# Refining a minibinder against a Panacea domain-containing protein

The starting design is a helical minibinder of 94 residues, modelled against a Panacea domain-containing protein from Pseudomonadota. The target sequence may represent just one domain of that protein.

Target: MLPSEVVANYYIQKSFDTGRPLSIMKLLKLVYIAHGWHRGYFSENLINDSVEAWKYGPVIPDLYRKLKHFGRRTIDSPLEGYPPIQSCQLPNKFTMALLDRVWDQYSEKDGIQLSALTHQRGTPWEQVWNDRGGSEYMGAIVPNDLIDQHYKQKIEAAR

Starting design: MEKTLEELVAEFERKLKEVFEKYTDAEEAKKAAREAYAEIIGEAEHQALEEWEKHRGSRELPDEYFRELQRFSKRLRKLYDEAIEEIERRFGKQ

Predicted complex (target, then binder):
């Protein structure tokens, strides 16, 4: 598994190469969604960060803290100290192809749209929020077993 | 004082009008429209992130705010898509 900042930098480079802008919210959601699909297809973690359930959906708080300095600006530089991924460092040899597919499928949506997708009924976030008391305390964890189950269901439904 | 979502829609409409007044090349106009869209969406997202962080794990932030954001995003996307279609119609290569 990788630091979430390394995955974020991969998508920041995609933004530069394609001219599709990224905001903080959009990038946070893309990294979460990539982790979800990675769990679904490979049963392996993409990122090593915790996911928390906040009022408007899942958040990777450690990544958010690193991104906050961009404020309301389009992200215009990579996070320092996180060099580009080499393929030998990937948790799965198909990880790069998965990251690219996630970009292709989701990168035209804005961060509010992506937040809404991950906030829907039946999502891992919703189960934590409504079924596991996540709305009653700060920082409730969205566990990988729920993420796994949801994205495996999405893979089966898409066949 | 932070701009309301309705003020941001109005600002986006003004920016799109400026794009049509300034540019006659389809690719330059589309790039400018995309940049305007990103700027306006980015402002709304930033405001939402600030509220989101203040209210993590809390029921205090109204559910209506998130519904308003979703309506705003949908409307802004509609304006953007319509602008792109009009740019192609007006300035597309012949």
């Amino acid at each position: 598994m990788l630091p979430s900042e390394v995955v974020a930098n991969y998508y920041i480079q995609k933004s530069f190469d394609t001219g599709r802008p990224l905001s903080i919210m959009k990038l946070l959601k893309l990294v979460y969604i990539a982790h979800g699909w990675h769990r679904g297809y490979f049963s392996e973690n993409l990122i090593n960060d915790s996911v928390e359930a906040w009022k408007y959906g899942p958040v990777i708080p450690d990544l958010y803290r690193k991104l906050k300095h961009f404020g309301r600006r389009t992200i215009d530089s990579p996070l320092e100290g996180y060099p580009p991924i080499q393929s030998c460092q990937l948790p799965n040899k198909f990880t790069m192809a998965l990251l690219d597919r996630v970009w292709d499928q989701y990168s035209e949506k804005d961060g509010i749209q992506l937040s809404a997708l991950t906030h829907q009924r039946g999502t891992p976030w919703e189960q934590v929020w409504n079924d596991r008391g996540g709305s009653e305390y700060m920082g409730a964890i969205v566990p990988n077993d729920l993420i796994d189950q949801h994205y495996k269901q999405k893979i089966e439904a898409a066949r | 004082m932070e701009k309301t979502l309705e003020e941001l829609v109005a600002e986006f409409e003004r920016k799109l009008k400026e794009v049509f007044e300034k540019y006659t090349d389809a690719e330059e106009a589309k790039k400018a429209a995309r940049e305007a869209y990103a700027e306006i969406i980015g402002e709304a997202e930033h405001q939402a992130l600030e509220e989101w962080e203040k209210h993590r794990g809390s029921r205090e932030l109204p559910d209506e705010y998130f519904r308003e954001l979703q309506r705003f995003s949908k409307r802004l996307r509609k304006l953007y898509d319509e602008a792109i279609e009009e740019i192609e119609r007006r300035f597309g290569k012949q």

The binder meets the target mainly through its second and third helices and the loop joining them. Along helix 2, E45 hydrogen-bonds to the target's S23, H46 lies against the target's G71 and R72, and L49 covers the target's I24, M25 and Y64. Farther on, binder W52 and E53 reach the target loop that carries W54 and Y56. From helix 3, F66 and L69 rest on the target helix running from I112 to H119.

All structures and binding effects here are computed, not measured, and may be mistaken. Each step alters the baseline, meaning the best design so far, and is compared with it.

## Step 1: G42E and F66V

Together, G42E and F66V come out far behind in the prediction. In helix 2, the glycine only grazes the target's R72, whereas glutamate hydrogen-bonds to the target's T74. In helix 3, the ring of F66 spans the target's Y56, S115, A116 and H119, and the much smaller valine reaches only Y56.

Binder P62 also loses its backbone hydrogen bond to that tyrosine. Lost hydrophobic coverage is a plausible cause, though crowding at position 42 could contribute. Neither change is kept.

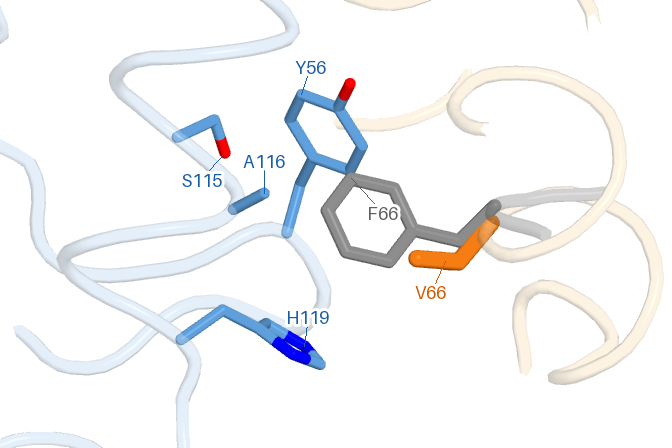
F66V beside the target's Y56, S115, A116 and H119, with the old side chain in gray, the new one in orange and target residues in blue. Only one of the repeated predictions is pictured each time, with dashes for its possible hydrogen bonds; a bond that most other predictions lack is treated as absent in the text.

## Step 2: I41F and E53D

The calculation disfavors I41F with E53D, both in helix 2. Phenylalanine keeps the isoleucine's contact with the target's D110 and extends to I112. Aspartate preserves the salt bridge from E53 to the target's K68, but gives up the hydrogen bond to Y64 and the contact with W54.

Aspartate is one carbon shorter than glutamate, so it may supply the charge without the reach. The two effects cannot be separated, and the baseline stands.

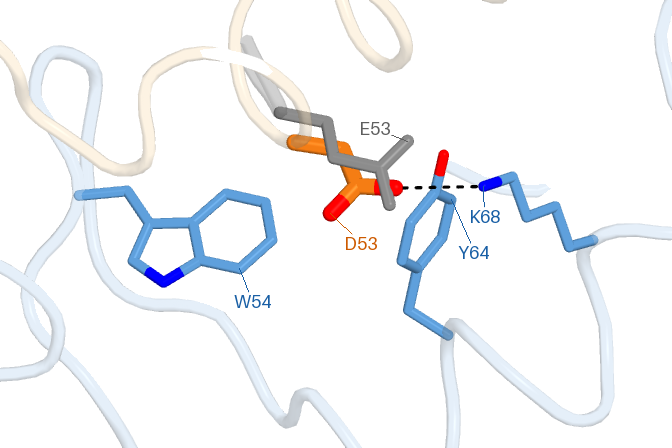
E53D with the target's W54, Y64 and K68.

## Step 3: A48I and F66L

Combining A48I with F66L is expected to reduce affinity sharply. In helix 2, A48 hardly reaches the target's M25, while isoleucine meets M25, Y56 and I112. Leucine at binder position 66 holds on to the target's Y56 and H119 but lets go of S115 and A116.

The added bulk at 48 does not rescue the pair and could itself be a burden. Still, a second poor result without F66 suggests that its broad, flat ring suits this surface. Both changes are dropped.

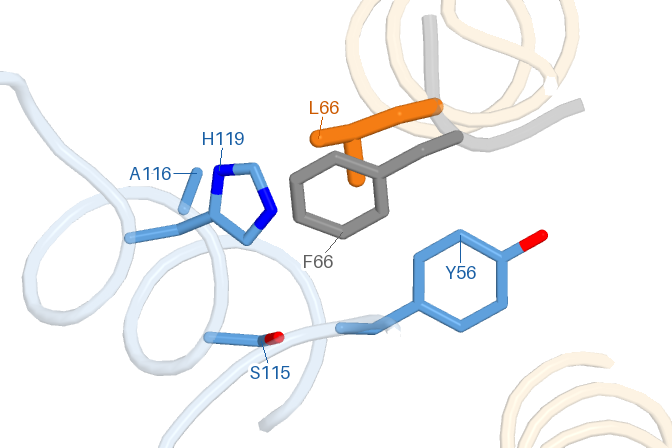
F66L near the target's Y56, S115, A116 and H119.

## Step 4: E35L

E35L comes out about level with the baseline in the prediction. This helix 2 glutamate has no lasting contact with the target, and leucine merely brushes the target's P21. A hydrophobic side chain presumably gains little where it has so little surface to cover. Binder R59 loses its hold on the target's S135 with no evident cost, and E35 stays.

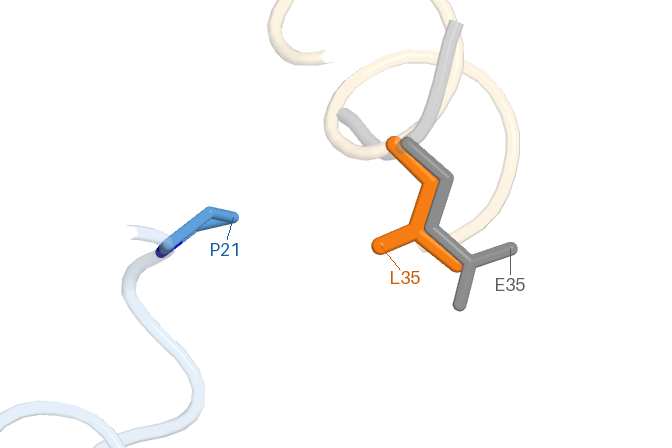
E35L and the target's P21.

## Step 5: I87V

The calculation has no real preference between I87V and the baseline. Neither side chain at this position, late in helix 3, engages the target, so removing a methyl group leaves the interface as it was. The isoleucine remains.

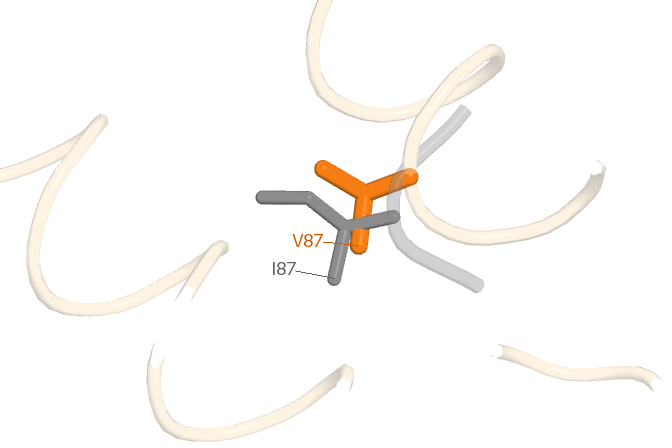
I87V, with no target residue near enough to be drawn.

## Step 6: I41R and G42Q

I41R with G42Q is strongly disfavored by the calculation. Locally, these helix 2 changes look attractive. Arginine adds a salt bridge to the target's D110, which isoleucine only leans against, and glutamine reaches the target's S23 and hydrogen-bonds to T74.

Elsewhere, binder Y37 loses its hydrogen bond to the target's D110. As in step 1, binder A38 leaves the target's P21 and binder P62 loses its bond to the target's Y56. A long side chain at 42 may nudge the binder out of position, although the arginine could share the blame. The pair is discarded.

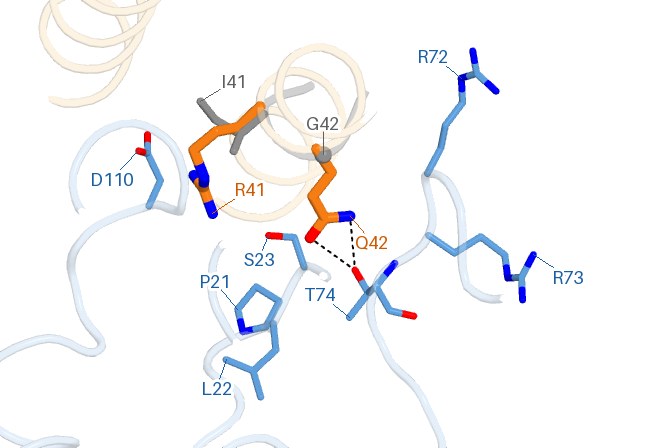
G42Q and I41R among target residues including S23, R72, T74 and D110.

## Step 7: E2D and R77S

E2D and R77S together are expected to leave affinity roughly unchanged. Near the binder's N-terminus, aspartate gives up the salt bridge that E2 makes with the target's R72. In helix 3, serine loses the arginine's salt bridge and hydrogen bond to the target's E108 and only skims Q113.

Charge pairs at the rim of an interface compete with water, which may explain why these seem dispensable. With nothing gained, the baseline is retained.

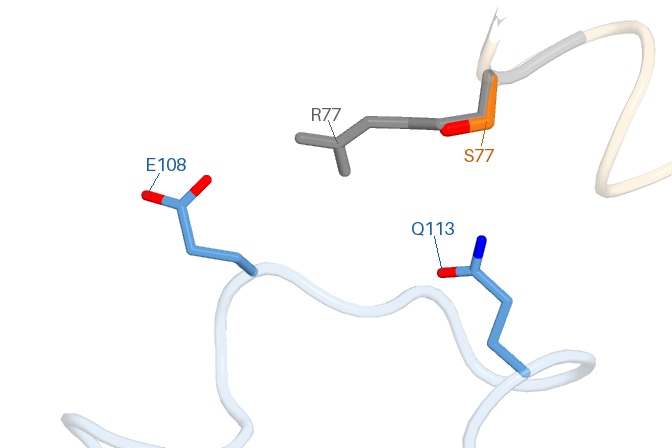
R77S with the target's E108 and Q113.

## Step 8: H55I and R56I

The pair H55I and R56I falls behind in the prediction. At the end of helix 2, the histidine's faint contact with the target's K55 disappears. In the binder's loop, isoleucine lies against the target's W54 and M138, just as arginine does.

Binder E53 slips off the target's W54, and binder R77 loses its salt bridge to the target's E108, but the contacts offer no clear explanation. Two branched hydrophobic residues may simply suit this turn poorly. Neither is carried forward.

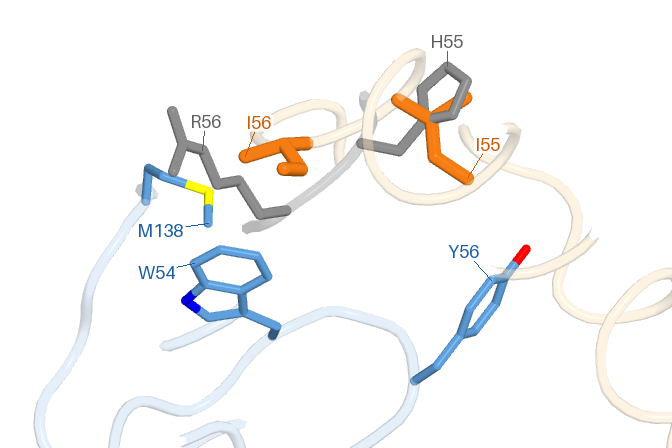
R56I and H55I near the target's W54, Y56 and M138.

## Step 9: E45L

On its own, E45L is expected to reduce affinity. This helix 2 glutamate sits close to the target's D110, so removing its negative charge might seem helpful, and leucine still fits against the target's M25, G111 and I112.

However, leucine cannot reproduce the hydrogen bonds to the target's S23 and the backbone of G111. These bonds appear to be worth more than relief from the nearby like charge. E45 is kept.

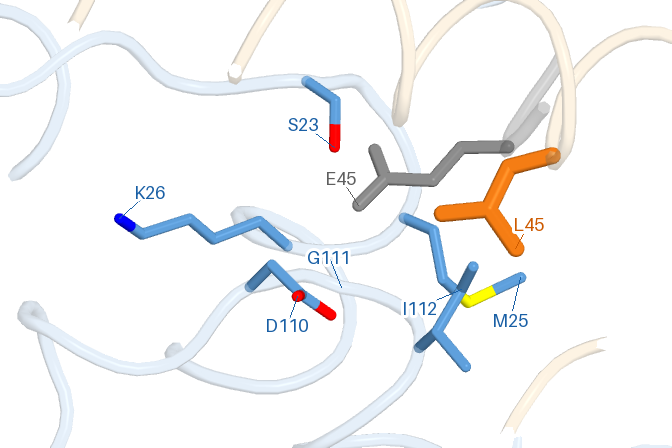
E45L amid the target's S23, M25, K26, D110, G111 and I112.

## Step 10: E53K and Y65F

The calculation favors the baseline over E53K with Y65F. Lysine at 53 still touches the target's Y64, but the hydrogen bond to it, the contact with W54 and the salt bridge to K68 are gone. In helix 3, phenylalanine fails to maintain the contact between Y65 and the target's Y56.

Reversing a charge beside the target's K68 is a likely penalty. That reading agrees with step 2 in pointing to glutamate, though neither step isolates position 53. Both changes are set aside.

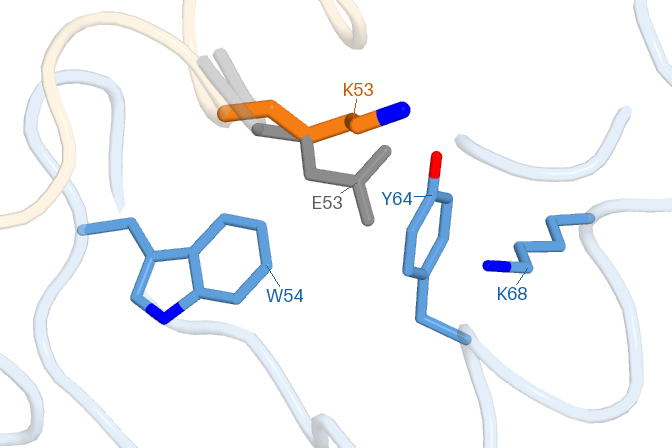
E53K beside the target's W54, Y64 and K68.

## Step 11: E45K

E45K lands far behind in the prediction. The variant cannot be placed on the target with confidence, so its contacts cannot be read.

Lysine might in principle pair with the target's D110. Like leucine, though, it cannot accept hydrogen bonds as glutamate does at the target's S23 and G111, and its positive charge may fit the site worse still. The baseline keeps its glutamate.

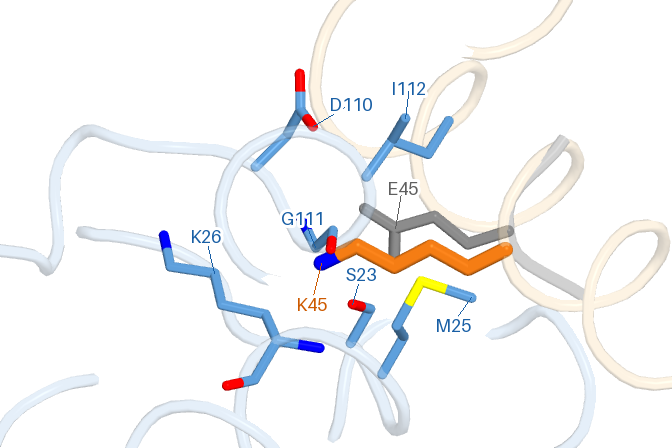
E45K laid onto the baseline's pose, with the target's S23, M25, K26, D110, G111 and I112.

## Step 12: W52M

W52M is expected to enhance affinity. Near the end of helix 2, tryptophan touches the target's M25, K29, V59 and the loop from W54 to G57. Methionine has a firm contact only with the target's Y56.

Meanwhile, binder L61 settles against the target's K55 and forms a backbone hydrogen bond with it, and binder R34 bonds to the backbone of the target's G19. One interpretation is that the rigid indole is a tight fit, while flexible methionine lets its surroundings seat more comfortably. A wide spread of contacts need not mean a good fit. W52M joins the baseline.

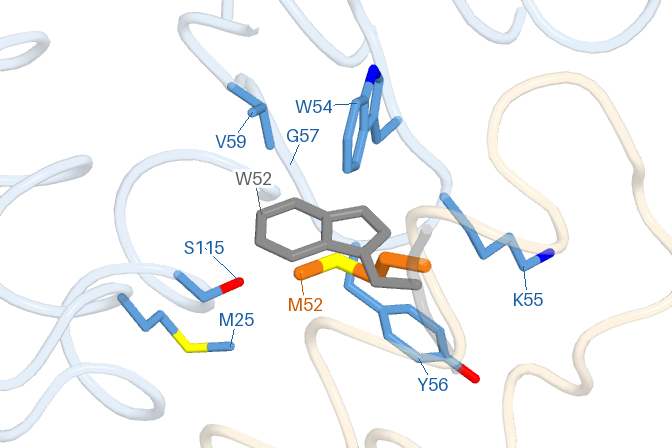
W52M with the target's M25, W54, K55, Y56, G57, V59 and S115.

## Step 13: G42S and H46F

Added to the M52 baseline, G42S and H46F come out ahead in the prediction. Serine hydrogen-bonds to the backbone of the target's R72 and R73, a loop that glycine scarcely reaches. One helical turn away, phenylalanine gives up the histidine's hydrogen bond to the target's R72, keeps the contacts with G71 and R72, and adds I24 and K68.

Serine seems small enough to fit where glutamate and glutamine may crowd, and the phenyl ring can cover the nonpolar parts of lysine and arginine side chains. Either change or both could supply the gain, and both are carried forward.

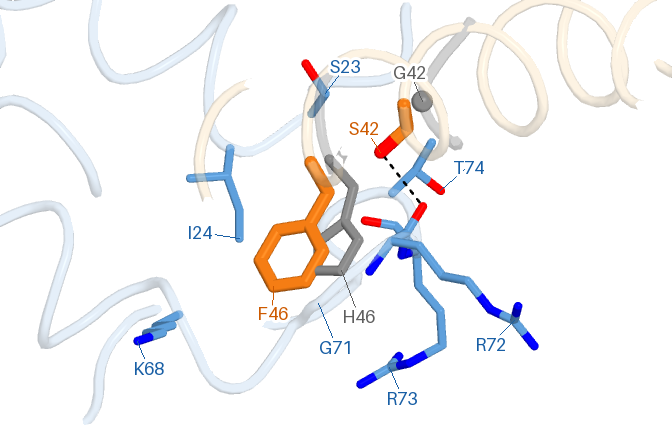
H46F and G42S among target residues including I24, K68, G71, R72 and R73.

## Step 14: L49W

The calculation heavily disfavors L49W. In this baseline, the helix 2 leucine nestles among the target's I24, M25, L28 and Y64. Tryptophan reaches the target's W54 and V59 but loses I24, and the neighboring binder F46 comes away from the target's I24 and K68.

Binder F66 also loses contact with the target's I112. The pocket appears sized for leucine, with a larger ring displacing the side chains around it. L49 stays.

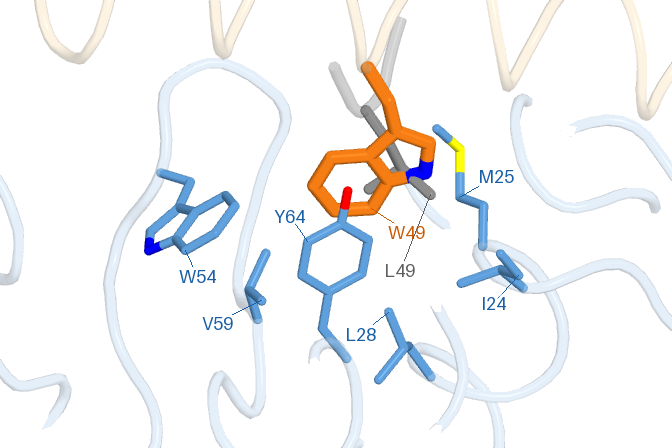
L49W with the target's I24, M25, L28, W54, V59 and Y64.

## Step 15: E50L

Little change in affinity is expected from E50L. This helix 2 glutamate just skirts the target's Y64, and leucine makes only glancing contact with Y64 and K68. As at position 35, the side chain seems too peripheral for added hydrophobicity to pay. The baseline is unchanged.

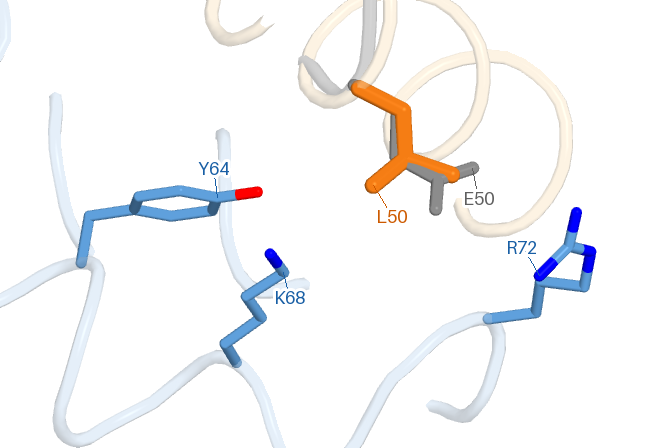
E50L near the target's Y64, K68 and R72.

## Step 16: L69W

L69W is expected to reduce affinity substantially. Leucine and tryptophan both rest on the target's I112 from helix 3, so the larger ring finds no new partner. Binder L49 loses the target's L28, while binder R77 regains a hydrogen bond to the target's E108.

These small shifts do not account for so large a drop, though crowding between the binder's helices and the target is possible. The leucine is retained.

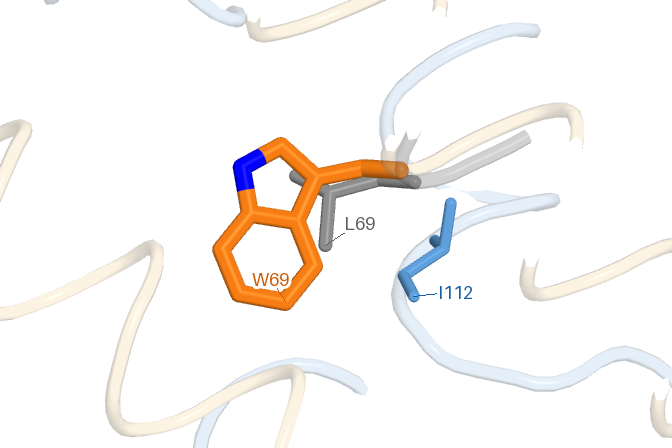
L69W against the target's I112.

## The resulting design

The best design carries G42S, H46F and W52M. It comes out far ahead of the start in the prediction, and its interface is modelled with confidence.

Final design: MEKTLEELVAEFERKLKEVFEKYTDAEEAKKAAREAYAEIISEAEFQALEEMEKHRGSRELPDEYFRELQRFSKRLRKLYDEAIEEIERRFGKQ

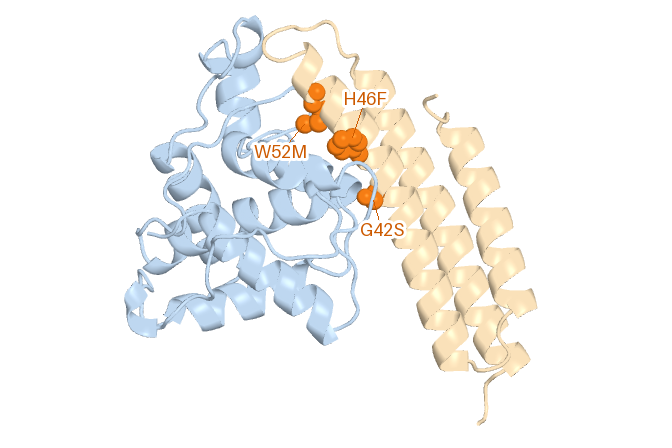
The final complex, with the target in pale blue, the binder in pale orange and the side chains that differ from the start as orange spheres.

## What this target wants from a binder

The predictions favor hydrophobic side chains of well-matched size at the center of the interface. Binder L49 fills the patch around the target's I24, M25, L28 and Y64, and binder L69 covers the target's I112. Flexible M52 sits beside the target's W54 and Y56 in the final model. Tryptophan is disfavored at all three binder positions.

Around that center, they favor glutamate at binder position 45 for its hydrogen bonds to the target's S23 and G111, despite the nearby D110. Small, polar S42 and aromatic F46 are favored as a pair against the target's loop around R72. Evidence from paired changes also supports binder E53 facing the target's Y64 and K68, and binder F66 spanning the target's Y56, A116 and H119.

The calculation argues against leucine or lysine at 45 and, less directly, against long side chains at 42, smaller ones at 66, a shorter or positive residue at 53, and isoleucines at 55 and 56. Binder positions 35, 50 and 87, and the salt bridges from 2 and 77, appear to matter little for predicted affinity.